Mutating an antibody Fv against the TonB family C-terminal domain

The target was the TonB family C-terminal domain from Enterobacteriaceae: MPRNNTASRIPGESRVKGHLNRFKRYPADARKRARSGISVVTFTVNAAGEVIGSSLTSSSGTRSLDREAIEVLERARPLPSPPTERLKGGIYSVMMPISFDLTELSRS

The starting Fv, with heavy (H:) and light (L:) chains each numbered sequentially: VH: QVQLQQSGGGLVQPGGSMKIFCAASGFHFQFYKMDWVRQSPEKGLEWVAEIKNREDGYETYYAESVKGRFTITRDDSKSRMSLQMNSLRAEDTGIYYCSGTMELLYYWGQGTTVTVSS VL: DIQLTQTPLSLPVSLGDQASISCRSSQSLVNDKGLNLLHWYLQKPGQSPKLLIYKASYRASGVPDRFSGSGSGTDFTLKISSVEAEDLGVYFCSQTYSLETFGGGTKLEIK

Structure prediction before any mutation:
């Protein structure tokens, strides 16, 4: 089904994505130039939800969007705690897309 | 660089089976929901099946016309999706496209022809 | 299933003309966030469809601004302000409000 908005998300990761989306900001220069895209970030969290490392894995093509994708991780601390079974040595590594879509601006 | 490469297809008799494939390169396949869409002169473009990404539990969905006969699967470690088609009928004839979508990002394969004919 | 009806079926134009293609839905495509889940594709001969406009009026990446989409609810329009040779092909609307369906296509051709 190309569309069905009912919840069928994997717990934990969906919560982190939702949490980050609440803190994400659309950079003003990107908004002005109508730039959109997706930055893929890799970050590590501990059992308490603290981000202990982060990096940009794939660029959106727009520097300010990529910067926000990293900065939102700090702004949104602490993140929802990862599922215990996913911790390896007390940490959990996540690769996650951070999306910036112009439709976000039409419903402020 | 970024592409969905399709393979398989060809001629098969009614009632037969066939499997078609879609291989991804140049992007993070695990984040994409994947779809099959077919095209024929009689029905135009017709959505066939979808498989969600890992975050959404790999859930599968099928058009009513293929439910029970077709099975969509994916293997994220190989960046590959497939469609197993059983009990094929003449009306299944068409060009089958795979497509992948992650929010604004989307890709379509080049298409592969499936012909179901005696 | 939601039916999409496109008009015209064939649209002959001269280069530089404005072109307008209509898509009408059997039911409203507006979701609970106020977005119209109606999209436009161009399929050039021998190629797969390519997205031009998503959610009624948003241009996909790399799509020239001579393409614009408008409409809401059940009536939608794709406009090309000045047709170029590379715009020839078949235009499809699609909806993702429910199970994806496609319009029957509009062939844009030079005359």
């Amino acid at each position: 089904m190309p569309r069905n908005n009912t919840a069928s998300r994997i717990p934990g990761e969906s919560r982190v994505k939702g949490h980050l989306n609440r803190f994400k900001r659309y950079p003003a220069d990107a908004r002005k130039r109508a730039r959109s895209g997706i930055s893929v970030v890799t970050f590590t969290v501990n059992a308490a939800g603290e981000v202990i490392g982060s990096s940009l894995t794939s660029s959106s093509g727009t520097r300010s969007l990529d910067r926000e994708a990293i900065e939102v991780l700090e702004r949104a601390r602490p993140l929802p705690s990862p599922p215990t079974e996913r911790l390896k040595g007390g940490i959990y590594s996540v690769m996650m897309p951070i999306s910036f879509d112009l439709t976000e601006l039409s419903r402020s | 660089q970024v592409q969905l490469q399709q393979s398989g297809g060809g001629l098969v008799q009614p009632g037969g089976s066939m499997k078609i494939f879609c291989a991804a390169s140049g992007f993070h396949f695990q984040f994409y929901k994947m779809d099959w869409v077919r095209q024929s002169p009689e029905k135009g473009l017709e959505w066939v099946a979808e498989i969600k990404n890992r975050e959404d539990g790999y859930e599968t969905y099928y058009a009513e016309s293929v439910k029970g006969r077709f099975t969509i699967t994916r293997d994220d470690s190989k960046s590959r999706m497939s469609l197993q088609m059983n009990s094929l009928r003449a009306e299944d004839t068409g060009i089958y496209y795979c497509s992948g979508t992650m929010e604004l990002l989307y890709y379509w394969g080049q298409g592969t022809t499936v012909t179901v004919s005696s | 299933d939601i039916q999409l009806t496109q008009t015209p079926l064939s649209l002959p134009v001269s280069l530089g003309d404005q072109a307008s293609i209509s898509c009408r839905s059997s039911q409203s495509l507006v979701n609970d966030k106020g977005l119209n889940l109606l999209h436009w594709y161009l399929q050039k001969p021998g190629q797969s469809p390519k997205l031009l406009i998503y959610k009624a009026s948003y241009r996909a990446s790399g799509v020239p601004d001579r393409f614009s989409g408008s409409g809401s609810g059940t009536d939608f329009t794709l406009k090309i302000s000045s047709v170029e040779a590379e715009d020839l092909g078949v235009y499809f609307c699609s909806q993702t409000y429910s199970l994806e369906t496609f319009g029957g296509g509009t062939k844009l051709e030079i005359k």

All structures and binding outcomes here were computed from models of the interface, so they are predictions rather than measurements.

1. The first round put H:R54V + L:L99W into the starting design, which served as the template. H:R54, in CDR-H2, lay against target I10 and formed a salt bridge with target E13, while L:L99, in CDR-L3, touched target M1. This form of the binder was predicted to grip the target far less tightly. No reliable pose emerged, so there were no new contacts to inspect. Valine lacks arginine's reach and charge, and tryptophan needs much more room than leucine, so either could have been responsible.

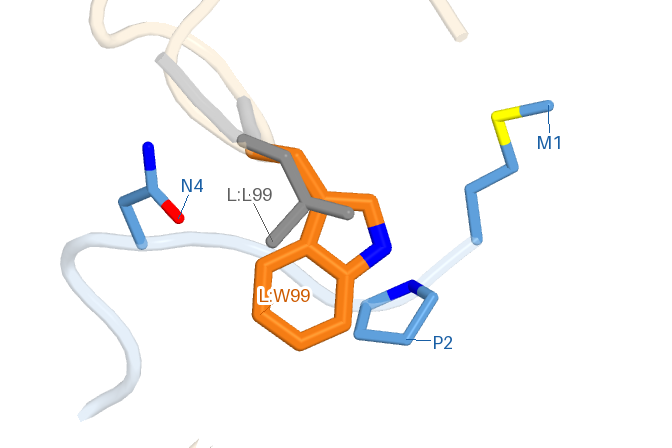
L:L99W near target M1, P2 and N4, with the old side chain in gray, the new one in orange and target residues in blue. Only one of the repeated predictions is pictured each time, with dashes for its possible hydrogen bonds; the text counts only contacts that most of the models share.

2. Next came H:L104S + L:K33R. H:L104, in CDR-H3, rested on target S36 and D101, whereas L:K33, in CDR-L1, had no lasting contact. With these in the binder, predicted affinity roughly held, and the template stayed. H:S104 hydrogen-bonded to D101 and L:R33 remained unengaged, but the pose shifted and L:K55 lost its salt bridge to D101. The new hydrogen bond may simply have offset what was given up.

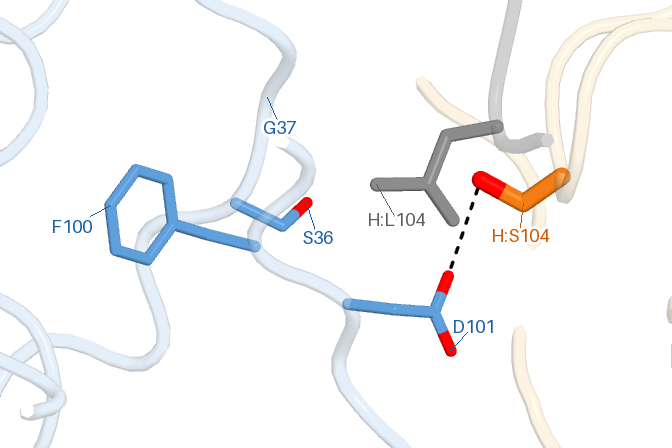
H:L104S with target S36, G37, F100 and D101.

3. This round tried H:F31L + L:Y58F. H:F31, in CDR-H1, covered the target's hydrophobic strand residues V40, M95 and P97, and L:Y58, in CDR-L2, leaned on target L102 and T103. For modelled binding, the pair was essentially inconsequential and was not kept. The smaller H:L31 reached V40 and M95 but missed P97, while L:F58 kept the tyrosine's partners. The pose moved, and H:E103 gained a salt bridge to target K17, which perhaps made up for the reduced packing.

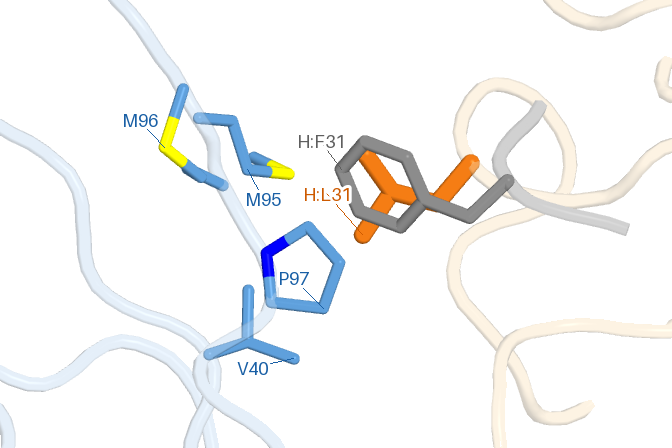
H:F31L with target V40, M95, M96 and P97.

4. The mutations were H:D35W + H:L105H. H:D35, in CDR-H1, had no regular partner on the target, and H:L105, in CDR-H3, sat against target I38. This variant was predicted to hold the target much more weakly and was dropped. It gave no trustworthy pose. Histidine is a more polar neighbor for isoleucine, and a bulky tryptophan could have disturbed the Fv's own packing, but the two effects could not be separated.

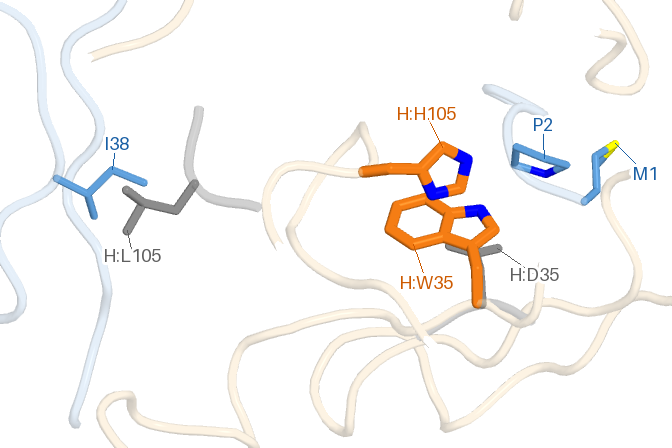
H:L105H + H:D35W, overlaid on the template's pose, with target M1, P2 and I38.

5. H:D35I + H:E50L replaced two acids with hydrophobic residues. H:D35 was not in steady contact with the target, and H:E50, in CDR-H2, only grazed target P2. Predicted affinity fell sharply, leaving the template in place. Again the model found no dependable pose, and the sparse original contacts did not explain why. Both variants that replaced H:D35 ended this way, hinting at a structural role, though each carried a second mutation.

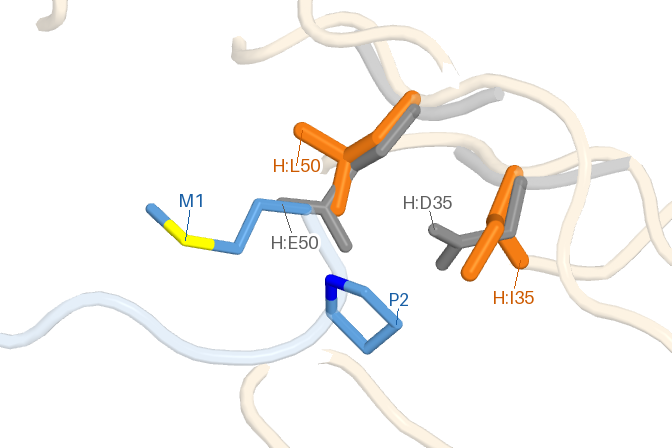
H:E50L + H:D35I, overlaid on the template's pose, with target M1 and P2.

6. Round 6 stayed in the light chain with L:L37M + L:L99P. L:L37, in CDR-L1, made no consistent target contact, and L:L99 touched target M1. The pair made little difference to predicted binding and was not adopted. Neither new residue engaged the target, so the M1 contact appeared dispensable.

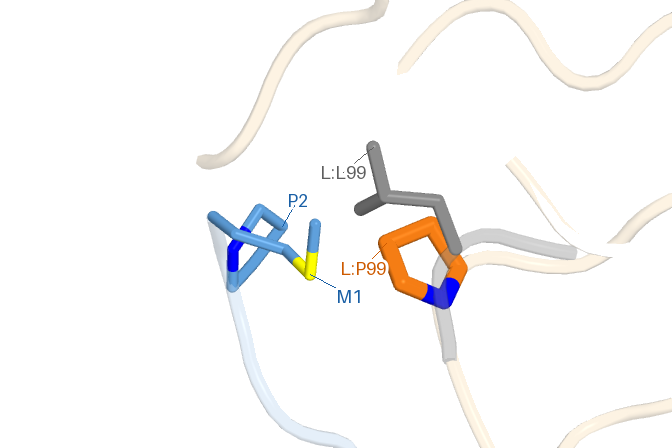
L:L99P with target M1 and P2.

7. Then came H:E50R + L:S98V. H:E50 just brushed target P2, and L:S98, in CDR-L3, had no stable contact. This form was predicted to grip about as tightly as the template, which was retained. Neither replacement settled against the target. Since a charge reversal was tolerated here, the acid at H:50 was probably not essential, which shifted suspicion for round 5 toward H:D35I without clearing H:E50L.

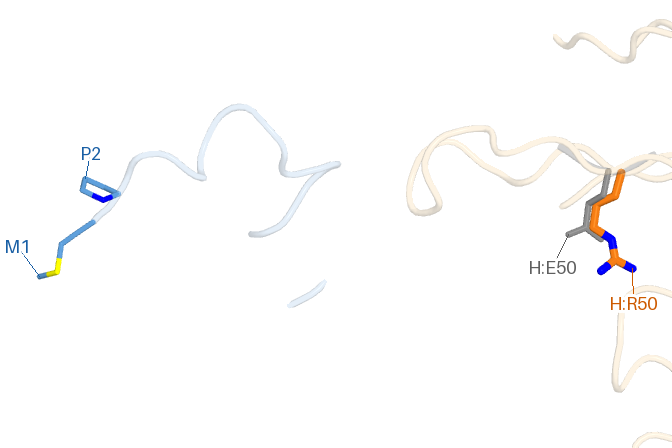
H:E50R with target M1 and P2.

8. This round combined H:M102L + L:L99Q. H:M102, in CDR-H3, packed against target I38 and P97, and L:L99 against target M1. With both mutations in, predicted affinity rose, and the variant became the template. H:L102 kept the same partners, while L:Q99 scarcely reached M1. Elsewhere, L:K33 gained a backbone hydrogen bond to target R107, and H:H28 lost touch with target M95. Leucine is branched and less flexible than methionine, so it may have fitted the hydrophobic patch at a lower cost in lost motion, although neither mutation was tested alone.

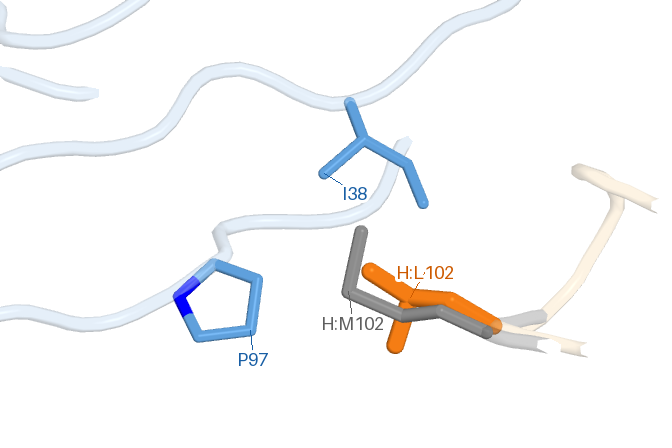
H:M102L with target I38 and P97.

9. H:R54G + H:L105I followed. H:R54 contacted target I10 and paired with E13, though it also sat near the like-charged target R86; H:L105 rested on target I38. For predicted binding, the combination was harmful and was discarded. H:G54 had no persistent contact, while H:I105 still met I38. H:E103 came off I38, and the bond from L:K33 to R107 disappeared. Arginine's packing and charge pairing probably outweighed any repulsion from R86, though the differently branched isoleucine may also have unsettled CDR-H3.

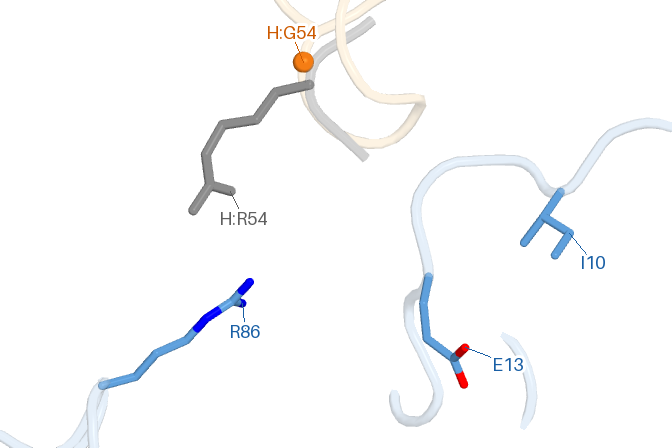
H:R54G with target I10, E13 and R86.

10. The next pair was H:G57A + L:K33Y. H:G57, in CDR-H2, had no steady partner, while L:K33 both packed against target R107 and made a backbone hydrogen bond with it. This variant was expected to grip less tightly, so the template stood. H:A57 only skimmed target R9, and L:Y33 stayed against R107 without the hydrogen bond. The pose shifted, and the salt bridge from H:R54 to E13 was lost. Glycine permits backbone angles that alanine disfavors, so loop strain was one possible cause.

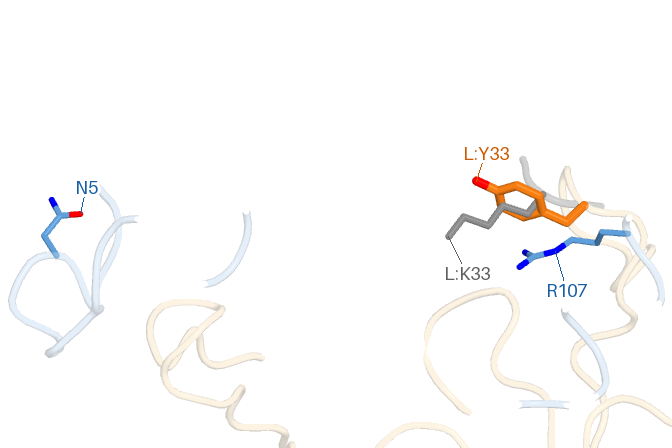
L:K33Y with target N5 and R107.

11. Round 11 tested H:L105E + L:Y58F. H:L105 lay on target I38, and L:Y58 on target L102 and T103. Modelled affinity fell, and the pair was not kept. H:E105 still touched I38, while L:F58 contacted only T103. A carboxylate beside a hydrophobic side chain pays for shedding water and gets little back, so the glutamate was the likelier culprit, particularly as L:Y58F had been part of a neutral pair in round 3.

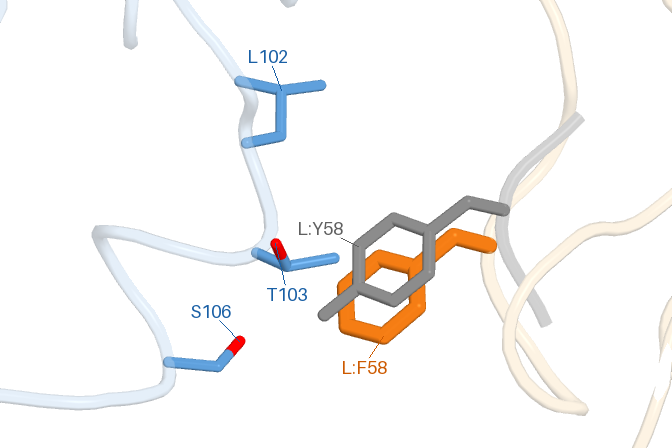
L:Y58F with target L102, T103 and S106.

12. Here the mutations were H:R54S + L:Y97D. H:R54 still lay on target I10 and paired with E13, close to R86, and L:Y97, in CDR-L3, made only glancing contact with target R3. The change was detrimental to predicted binding, and the template was unchanged. H:S54 hardly reached I10 and had no salt bridge. L:D97 formed a backbone hydrogen bond with R3, but L:K33 lost its own with R107. Valine, glycine and serine at H:54 had all now appeared in weaker variants, suggesting a need for arginine's length or charge.

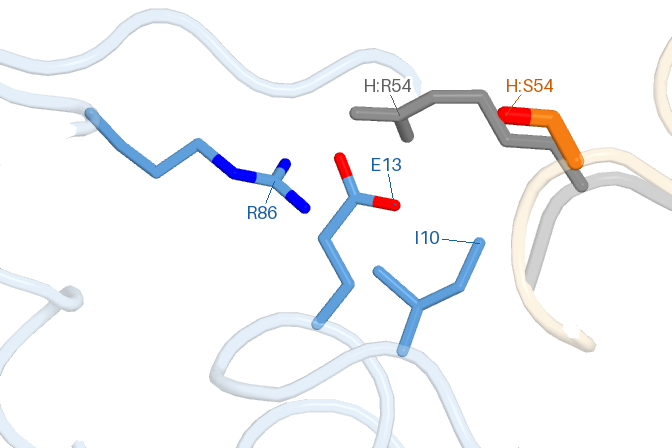
H:R54S with target I10, E13 and R86.

13. This round paired H:L104P + L:Y58F. In the template, H:L104 touched only target D101, and L:Y58 lay on target L102 and T103. This form was predicted to grip far more tightly and became the new template. H:P104 nestled against target G37, I38, F100 and D101, while L:F58 kept both partners. H:E103 traded its packing on I38 and S99 for a backbone hydrogen bond to S99, despite now sitting near the like-charged D101. The bond from L:K33 to R107 was lost.

Proline's compact ring may have both filled this site and stiffened CDR-H3 in a suitable shape. L:Y58F had appeared twice without a gain, making proline the likelier driver, but it was never isolated.

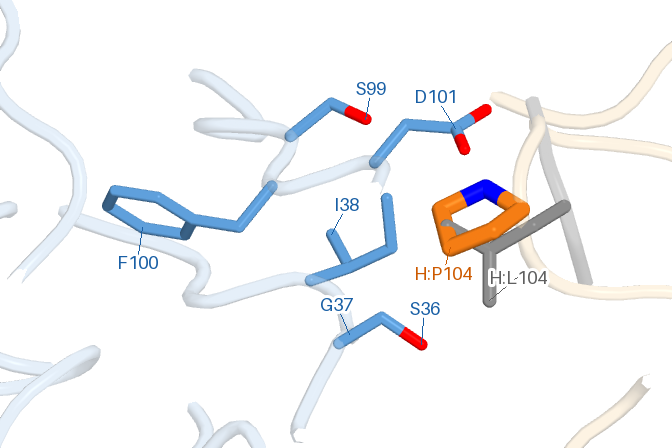
H:L104P with target S36, G37, I38, S99, F100 and D101.

14. Next was H:E103S + L:S98K. H:E103, in CDR-H3, made that backbone hydrogen bond with target S99 and sat near D101, while L:S98 had no lasting contact. With these in the binder, predicted affinity dropped steeply, and the variant was set aside. No credible pose was found. Removing an acid near D101 might have seemed helpful, but the glutamate could have been supporting the loop, or the lysine could have disrupted CDR-L3. The contacts did not settle it.

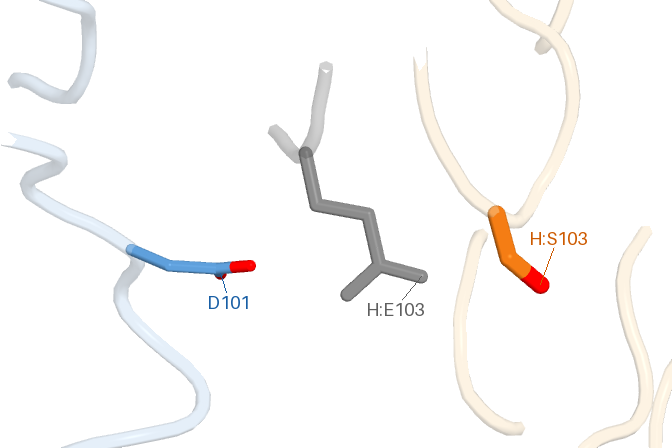
H:E103S, overlaid on the template's pose, with target D101.

15. H:Y58D + H:L102M changed CDR-H2 and restored the original methionine in CDR-H3. H:Y58 had no consistent target contact, and H:L102 packed on target I38 and P97. For computed binding, this was very harmful, and the template was kept. H:M102 touched the same residues and H:D58 stayed unengaged, but H:F31 lost contact with target V40. That fitted a preference for leucine at H:102, although these small contact changes hardly explained so large a drop, and losing the tyrosine may have mattered within the Fv.

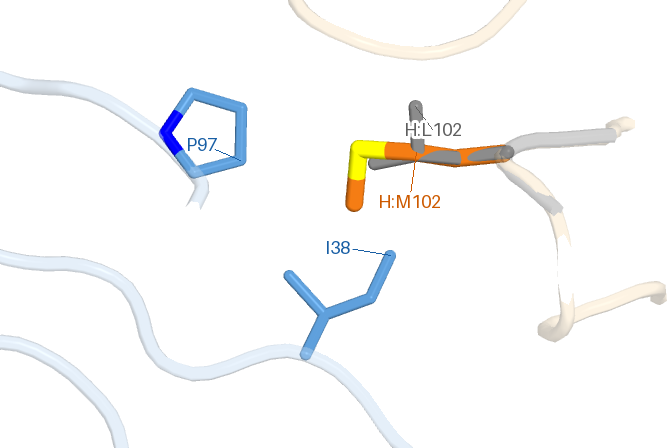
H:L102M with target I38 and P97.

The best design overall came from round 13. It carried H:M102L + H:L104P + L:Y58F + L:L99Q, had a confidently modelled interface, and was predicted to bind far better than the starting Fv: VH: QVQLQQSGGGLVQPGGSMKIFCAASGFHFQFYKMDWVRQSPEKGLEWVAEIKNREDGYETYYAESVKGRFTITRDDSKSRMSLQMNSLRAEDTGIYYCSGTLEPLYYWGQGTTVTVSS VL: DIQLTQTPLSLPVSLGDQASISCRSSQSLVNDKGLNLLHWYLQKPGQSPKLLIYKASFRASGVPDRFSGSGSGTDFTLKISSVEAEDLGVYFCSQTYSQETFGGGTKLEIK

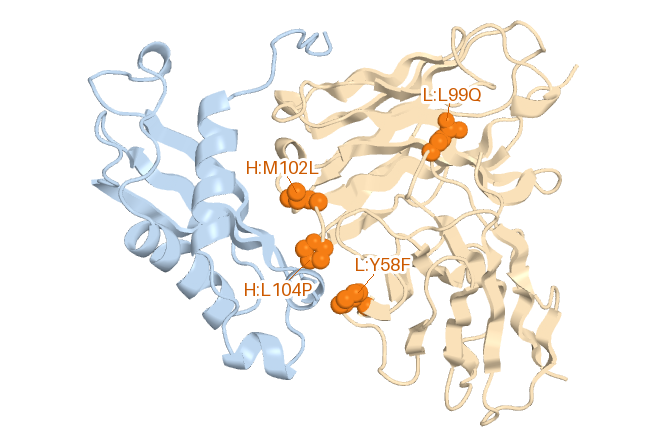
The whole final complex, with the target in pale blue, the binder in pale orange and side chains that differ from the start as orange spheres.

So what did this target want? The predictions favored hydrophobic cover over its strands: leucine at H:102 on target I38 and P97, proline at H:104 against G37, I38, F100 and D101, and leucine at H:105 on I38. Beside these, H:F31 covered V40, M95 and P97, though leucine there was tolerated, and H:H28 met V40 and S58. On the light chain, an aromatic ring at L:58 suited target L102 and T103, with no evident need for a hydroxyl. L:L35, L:Y54 and L:K55 also rested on T103.

Polar contacts completed the modelled interface. H:E55 paired with target K17, H:D56 with R9, and the framework residue L:Y54 hydrogen-bonded to D101. The predictions also favored keeping glutamate at H:103, with its backbone bond to S99, and arginine at H:54, which still lay on I10 although its E13 salt bridge was absent from the final model.

The changes to avoid, on these predictions, were short side chains at H:54, polar or charged ones at H:105, and hydrophobic replacements for H:D35. H:G57 and H:Y58 also deserved caution despite having no steady target contact. Because the mutations always came in pairs, each of these single-position preferences remains an inference.